# Mutating a nanobody against a Bacteroidota protein

The target was a Bacteroidota protein annotated as a nuclear pore complex subunit, possibly a single domain of it. Its binding site combined an acidic helix, a neighbouring helix bearing a lysine, and a loop with aromatic residues.

Target sequence: METIEIVGTNKSPFVKFDAEVGLIEIKGRSAIENTIEFYKPLVEWISLYRSSPKASTEIKIYLEYFNTATSKCLTDLFKEIDALFKDGYQVNFNWYYEDEDILESGQDYQSFLKVPFNMVELEIAD

Starting nanobody: QVQLVETGGGLVQTGGSLRLSCKASGRPLSRFTMGWFRQAPGKERDFVAKISSLRGRETYADSVKGRFTISRDNASNMVYLLMNNLKPEDTAVYYCAAVSAPGGVGRLAEDYEYWGQGTQVTVSS

This is the structural model for those sequences.
Amino acid sequence: METIEIVGTNKSPFVKFDAEVGLIEIKGRSAIENTIEFYKPLVEWISLYRSSPKASTEIKIYLEYFNTATSKCLTDLFKEIDALFKDGYQVNFNWYYEDEDILESGQDYQSFLKVPFNMVELEIAD
Amino acid sequence: QVQLVETGGGLVQTGGSLRLSCKASGRPLSRFTMGWFRQAPGKERDFVAKISSLRGRETYADSVKGRFTISRDNASNMVYLLMNNLKPEDTAVYYCAAVSAPGGVGRLAEDYEYWGQGTQVTVSS
């Protein structure tokens, strides 16, 4: 499978999906106007990855901000990751947060998925 | 479908209290993060308060913290904003808003999917 690498902007996150090592990483800000077009290929990539995955997959989600359109797309994306976990593979799901709103969003996703989230607090330097 | 209707606005003296009500119809309130916003003439809609859908966590703008209380009654599909110790700067049209969980961060107007028509609150000197 081809590696996905997308450079982040003020409105779109950095993305690194690498099937050779089992990495799914999304980092930054997501306030994209055409959110479905951005996230649909990512959901499809994970669906294909599930057909021959690594025994252990590392998930790194670090969103400083995301809008509701992103939240709905992430639901589909995280359901694919949850299915990977339900298939019996090891999934290390890391949800990074700097504030309580991001933490609560991660808890919302965790509440209806089976894969355990590791909630990782990041310290904001003063 | 979700329809939101605010009531309880009016004229009140400085230091007074009002309770705003928001009736939601169409779907259970418990599945939504609910928020209150306000808009003074010539200004943008400003965040006032929200209450999350799953854990019921209340979040307030700094300007109202300690004076305002958001609450929810899922049985009656109502959201409330109890406003105590009102000041002239609280004068605005107050809007109830909703987004189905999981939603965005929930502090910006763009994070909300459904809006009421607003209720006027006027605080006199």

All structures and binding changes described here were computed, not measured in the lab. Numbering runs sequentially along each chain and follows no antibody scheme.

At the start, the nanobody's CDR2 loop faced the target's acidic helix, from Glu100 to Asp108. CDR3 reached from that helix to target Tyr65, Thr68, Ser71 and Lys72. Each variant was made from, and compared with, the best design so far, called the template. Mutations always refer to the nanobody.

## 1. Ser100Phe/Asp111Asn/Glu113Ser

Computed binding went down sharply with Ser100Phe/Asp111Asn/Glu113Ser. The original residues had, respectively, hydrogen-bonded to target Lys72, hydrogen-bonded to target Tyr65 and Thr68, and rested against that threonine. The variant could not be placed reliably, so its contacts were unknown and no single mutation could be blamed.

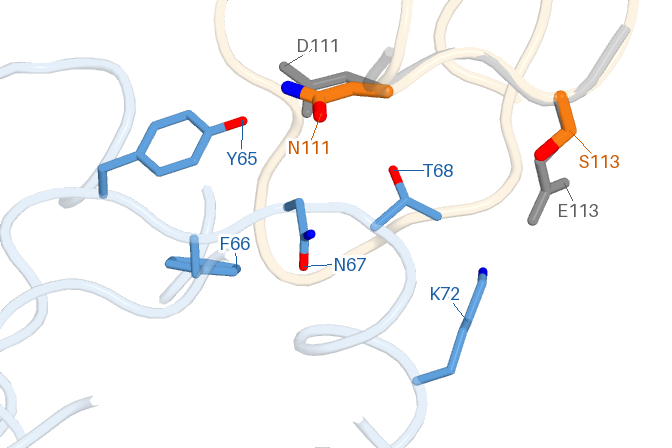
Asp111Asn and Glu113Ser overlaid on the template's pose near target Tyr65, Thr68 and Lys72, with old side chains gray, new ones orange and target residues blue. Only one of the repeated predictions is pictured each time, with dashes for its possible hydrogen bonds; the description keeps to bonds found in a majority of the models.

## 2. Val105Gln

Val105Gln was expected to be a much weaker binder. Valine had lain against target Tyr65 and Asp101 and paired backbones with Phe66. Glutamine touched target Tyr65 and Ile102 and bonded to the Glu64 backbone. Nanobody Gly103 and Gly104 lost their backbone hydrogen bonds, suggesting that CDR3 had shifted.

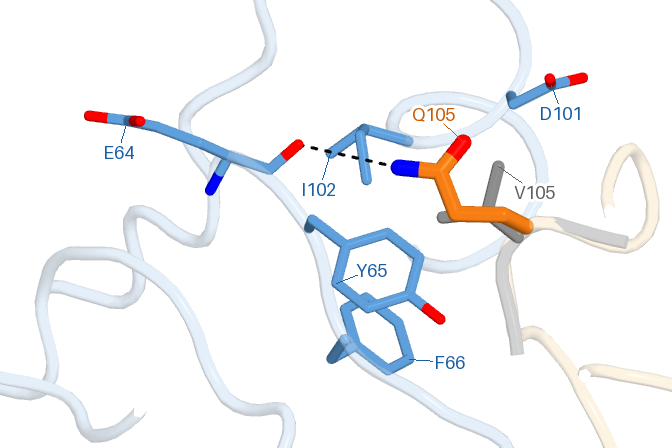
Val105Gln beside target Glu64, Tyr65, Phe66 and Ile102.

## 3. Arg57Tyr/Ser100Asn/Val105Arg

Arg57Tyr/Ser100Asn/Val105Arg sent computed binding far down, and no dependable complex emerged. Nanobody Arg57 had formed salt bridges with target Glu100, Asp101 and Glu104. Neutral tyrosine cannot replace these, a plausible cost, although the other mutations also altered interface residues.

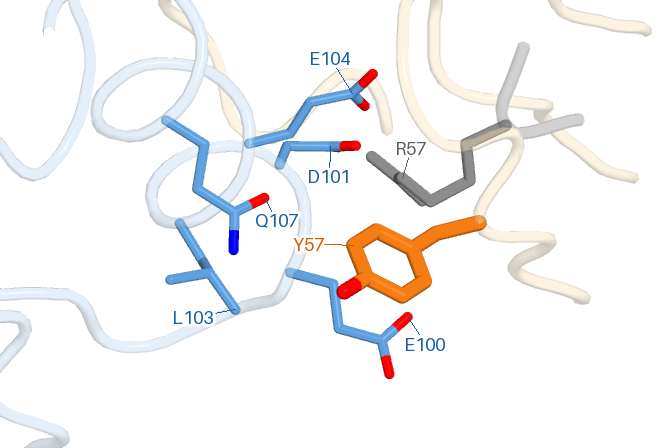
Arg57Tyr near target Glu100, Asp101 and Glu104.

## 4. Gly103Val/Val105Gln/Leu108Tyr

With Gly103Val/Val105Gln/Leu108Tyr, computed binding went up, and the variant became the template. The backbone at nanobody position 103 switched its hydrogen bond from target Ser71 to Ser105. The glutamine bonded to the target's Glu64 backbone and lay against its Tyr65, Asp101 and Ile102, while the new tyrosine kept leucine's contact with Tyr65. Since Val105Gln alone had been harmful, its effect apparently depended on its neighbours.

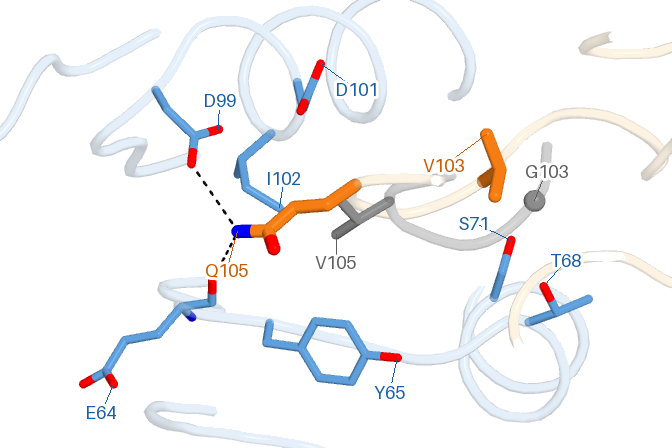
Val105Gln and Gly103Val among target Glu64, Tyr65, Ser71 and Ile102.

## 5. Arg55Leu

Arg55Leu lowered computed binding. Arginine had touched and hydrogen-bonded to target Gln107, whereas leucine only leaned on target Glu104. A purely nonpolar side chain probably suited this polar, acidic surface less well.

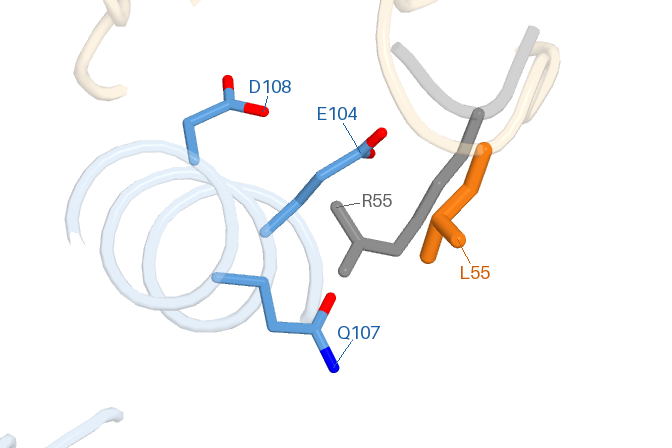
Arg55Leu near target Glu104, Gln107 and Asp108.

## 6. Phe32Tyr/Thr33Asn/Ala101Pro

Phe32Tyr/Thr33Asn/Ala101Pro was expected to be a stronger binder and was carried forward. Neither CDR1 position made lasting contact before or after, and proline, like alanine, only grazed target Asp108. Elsewhere, nanobody Arg55 gained packing and a salt bridge with target Glu104. The benefit may have been indirect, perhaps through loop shape, but no mutation was tested alone.

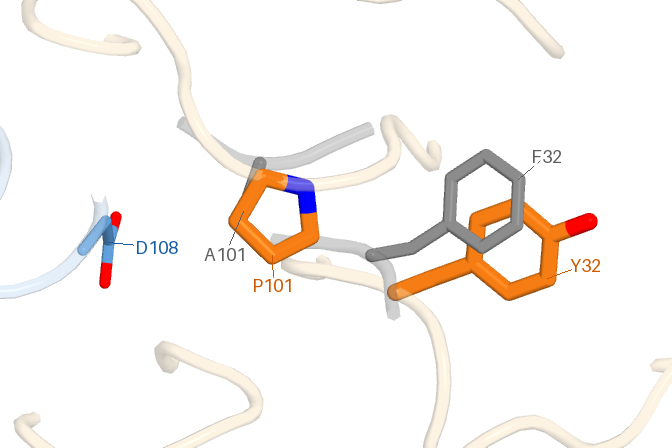
Ala101Pro and Phe32Tyr with target Asp108.

## 7. Val103Phe

Computed binding fell steeply with Val103Phe. Valine's backbone hydrogen bond to target Ser105 disappeared, and phenylalanine merely brushed target Phe66, Ser71 and Asp108. The ring was probably too bulky to let the backbone settle in place.

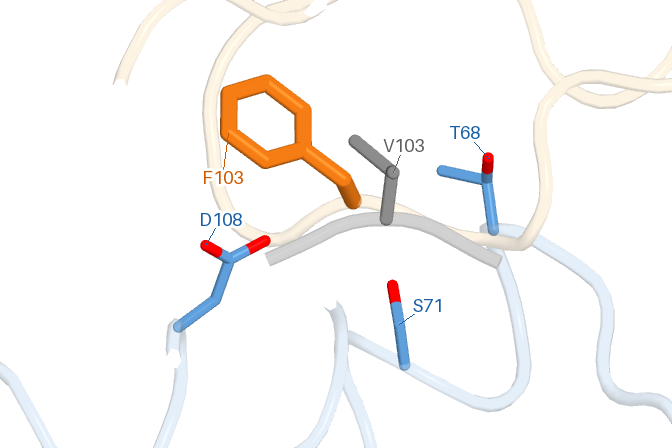
Val103Phe near target Thr68, Ser71 and Asp108.

## 8. Leu29Ile

Leu29Ile raised computed binding and joined the template. Neither side chain at this CDR1 position touched the target consistently, so the contacts did not explain the gain.

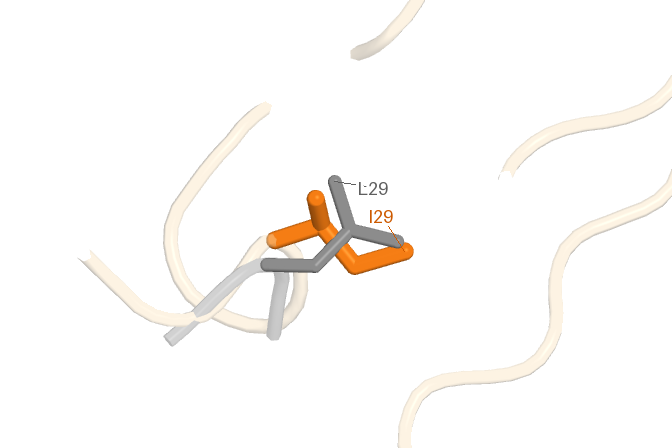
Leu29Ile, with no target residue close enough to draw.

## 9. Val103Gly/Gln105Val/Tyr108Arg

Val103Gly/Gln105Val/Tyr108Arg was expected to be a weaker binder. The two reversions restored backbone pairing with target Phe66 but gave up hydrogen bonds to target Ser105 and Glu64. Arginine still met target Tyr65, yet it also sat near target Arg29. Both the lost bonds and repulsion between these positive charges could have contributed.

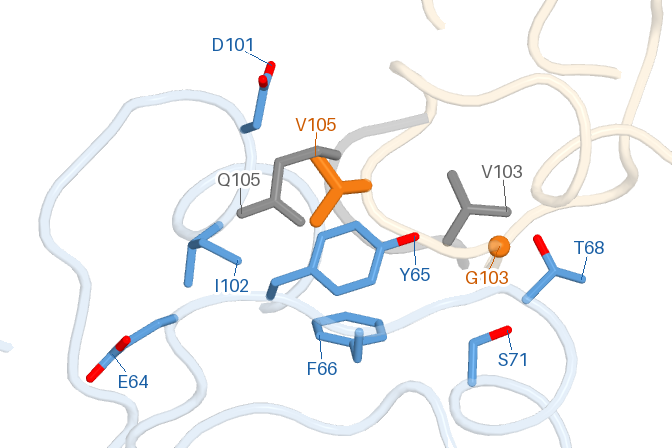
Gln105Val and Val103Gly near target Glu64, Tyr65, Phe66 and Ser71.

## 10. Thr59Ser/Arg107Ile/Tyr108Val

A large drop in computed binding followed Thr59Ser/Arg107Ile/Tyr108Val. Isoleucine lost arginine's salt bridge to target Asp101, and serine lost threonine's faint contact with the same residue. Valine scarcely reached target Tyr65, where tyrosine had packed. New contacts elsewhere, including a salt bridge from nanobody Arg57 to target Glu100, apparently could not compensate.

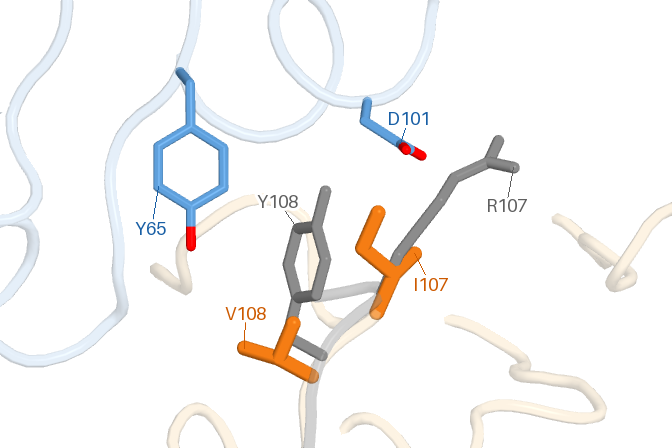
Tyr108Val and Arg107Ile beside target Tyr65 and Asp101.

## 11. Arg55His/Gly106Ala/Glu113Asp

Computed binding went up with Arg55His/Gly106Ala/Glu113Asp, which became the template. Histidine gave up arginine's salt bridges to target Glu104 and Asp108, but kept the hydrogen bond to Gln107 and bonded to Glu104 through its own backbone. Nanobody Leu54 gained packing against target Gln107 and Asp108, and nanobody Arg57 bonded to the target's Glu100 backbone. Aspartate preserved a salt bridge to target Lys72, while position 106 still made no regular contact. A closer CDR2 fit may explain the gain, though the mutations were not separated.

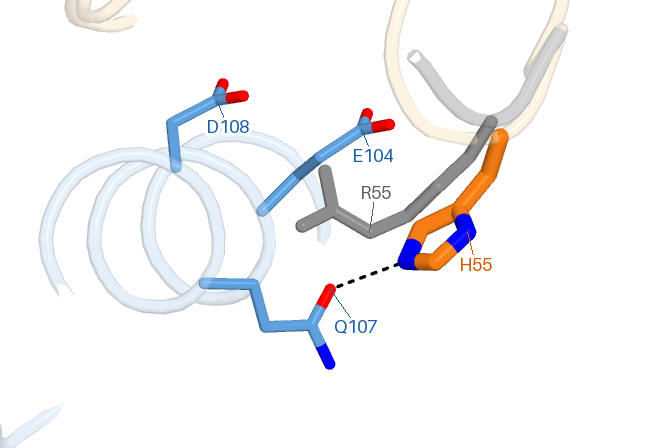
Arg55His near target Glu104, Gln107 and Asp108.

## 12. Leu54Ile/Gly104Leu/Arg107Trp

Leu54Ile/Gly104Leu/Arg107Trp was expected to be a far weaker binder, and its placement was uncertain. The original leucine had rested on target Gln107 and Asp108, the glycine had skimmed the surface, and the arginine had paired with target Asp101. Crowding at the glycine's position and the lost charge were both plausible causes.

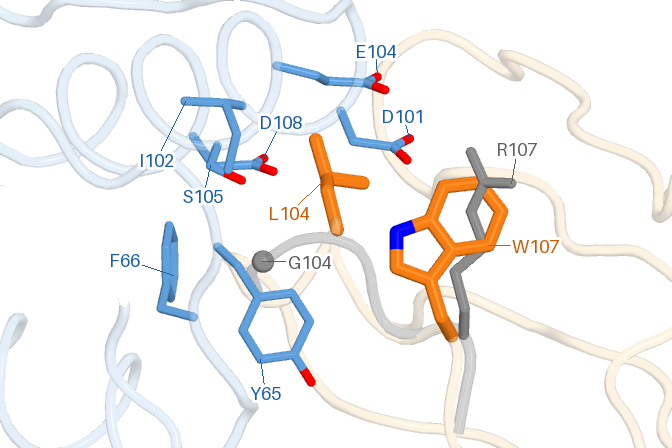
Gly104Leu and Arg107Trp overlaid on the template's pose near target Phe66, Asp101 and Ser105.

## 13. Thr59Trp/Gly104Ala/Tyr108Asn

Thr59Trp/Gly104Ala/Tyr108Asn brought computed binding down greatly. Tryptophan and alanine turned glancing contacts into packing against target Asp101 and Phe66, respectively. However, asparagine hardly reached target Tyr65, and nanobody Gln105 lost its hold on both that ring and the target's Phe66 backbone. The added packing seemed not to offset this loosening.

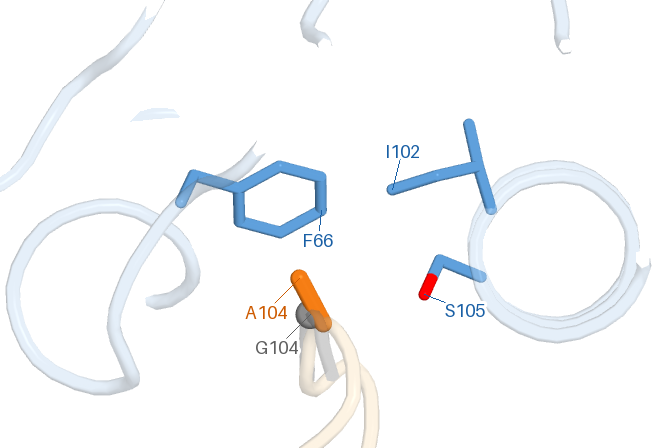
Gly104Ala beside target Phe66, Ile102 and Ser105.

## 14. Thr59Asn/Gly104Pro/Arg107Ile

For Thr59Asn/Gly104Pro/Arg107Ile, computed binding was much lower, with no trustworthy arrangement to inspect. The threonine and glycine had made only light contacts, but proline restricts the backbone and may have distorted CDR3. Isoleucine again removed the charge that had paired with target Asp101.

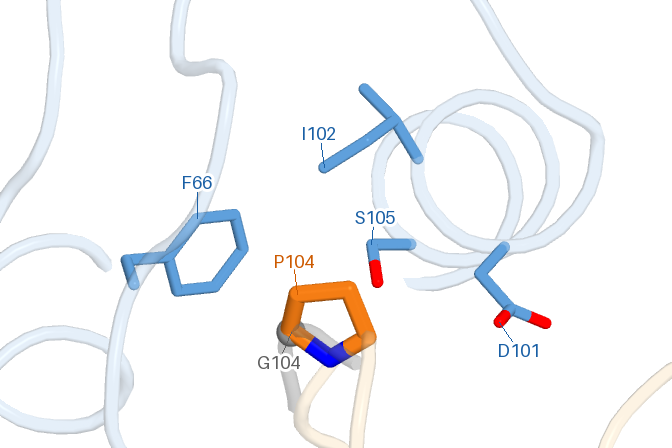
Gly104Pro near target Phe66, Asp101, Ile102 and Ser105.

## 15. Leu54Ser/Pro102Val/Asp113Asn

Leu54Ser/Pro102Val/Asp113Asn was expected to bind much more weakly. Serine traded leucine's packing for a hydrogen bond to target Asp108. Valine kept proline's backbone bond to target Ser71 but no longer reached target Phe112, and asparagine lost the salt bridge to target Lys72. Any of these losses could have mattered.

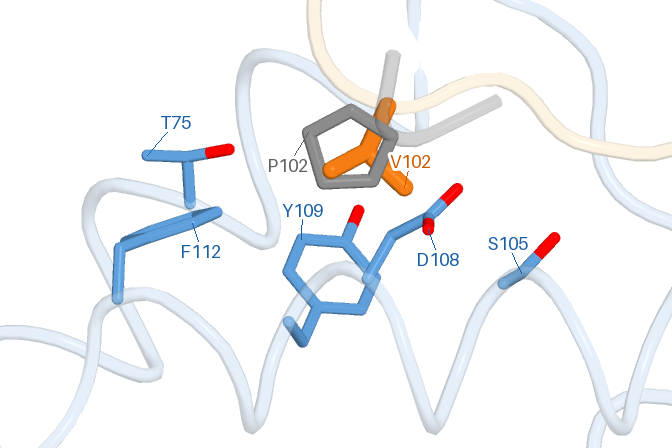
Pro102Val near target Ser105, Asp108, Tyr109 and Phe112.

## 16. Pro101Ile/Val103Gly/Gly104Gln

Computed binding went down heavily with Pro101Ile/Val103Gly/Gly104Gln. Isoleucine and glutamine both lay against target Thr68, which their predecessors had not, and the new glycine bonded to target Asp108 as well as Ser105. Meanwhile, nanobody Pro102 lost its bond to target Ser71 and its packing against Asp108. The loop appeared to have rearranged unfavorably despite its new contacts.

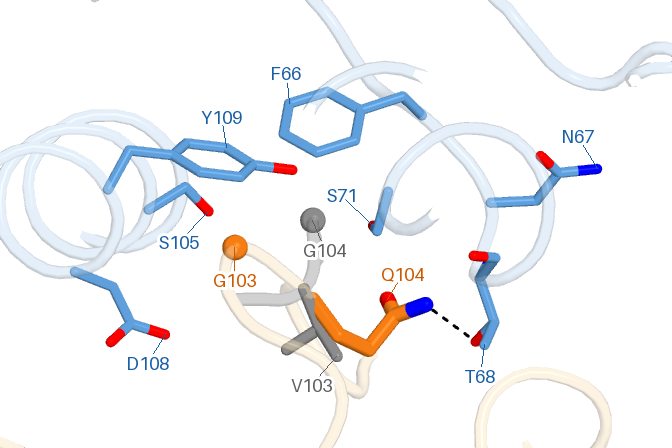
Val103Gly and Gly104Gln among target Thr68, Ser71, Ser105 and Asp108.

## The final design and what the target favors

The best design was variant 11, expected to be a far stronger binder than the start. It carried Leu29Ile/Phe32Tyr/Thr33Asn/Arg55His/Ala101Pro/Gly103Val/Val105Gln/Gly106Ala/Leu108Tyr/Glu113Asp.

Final nanobody: QVQLVETGGGLVQTGGSLRLSCKASGRPISRYNMGWFRQAPGKERDFVAKISSLHGRETYADSVKGRFTISRDNASNMVYLLMNNLKPEDTAVYYCAAVSPPVGQARYAEDYDYWGQGTQVTVSS

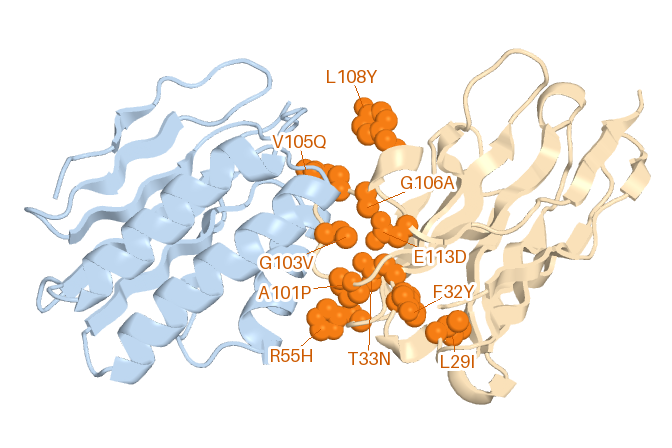
The final complex, with the target pale blue, the nanobody pale orange and side chains that differ from the start as orange spheres.

The predictions favored complementary charges. Nanobody Lys50, Arg57 and Arg107 met target Asp101, with Arg57 also reaching target Glu104, while nanobody Asp113 paired with target Lys72. Along the acidic helix, CDR2 did best with hydrogen-bonding side chains at positions 52 and 55 and a nonpolar leucine at 54.

In CDR3, the favored arrangement put Pro102 against target Tyr109 and Phe112, followed by a compact Val103 and a glycine at 104. Nanobody Gln105 and Tyr108 both rested on target Tyr65, and nanobody Asp111 held target Thr68. The glutamine was favored only alongside Val103 and Tyr108.

Single mutations argued against phenylalanine at nanobody position 103 and leucine at 55. Combined mutations argued, less directly, against enlarging Gly104, removing the charge at 57, 107 or 113, and placing a small or positive side chain at 108.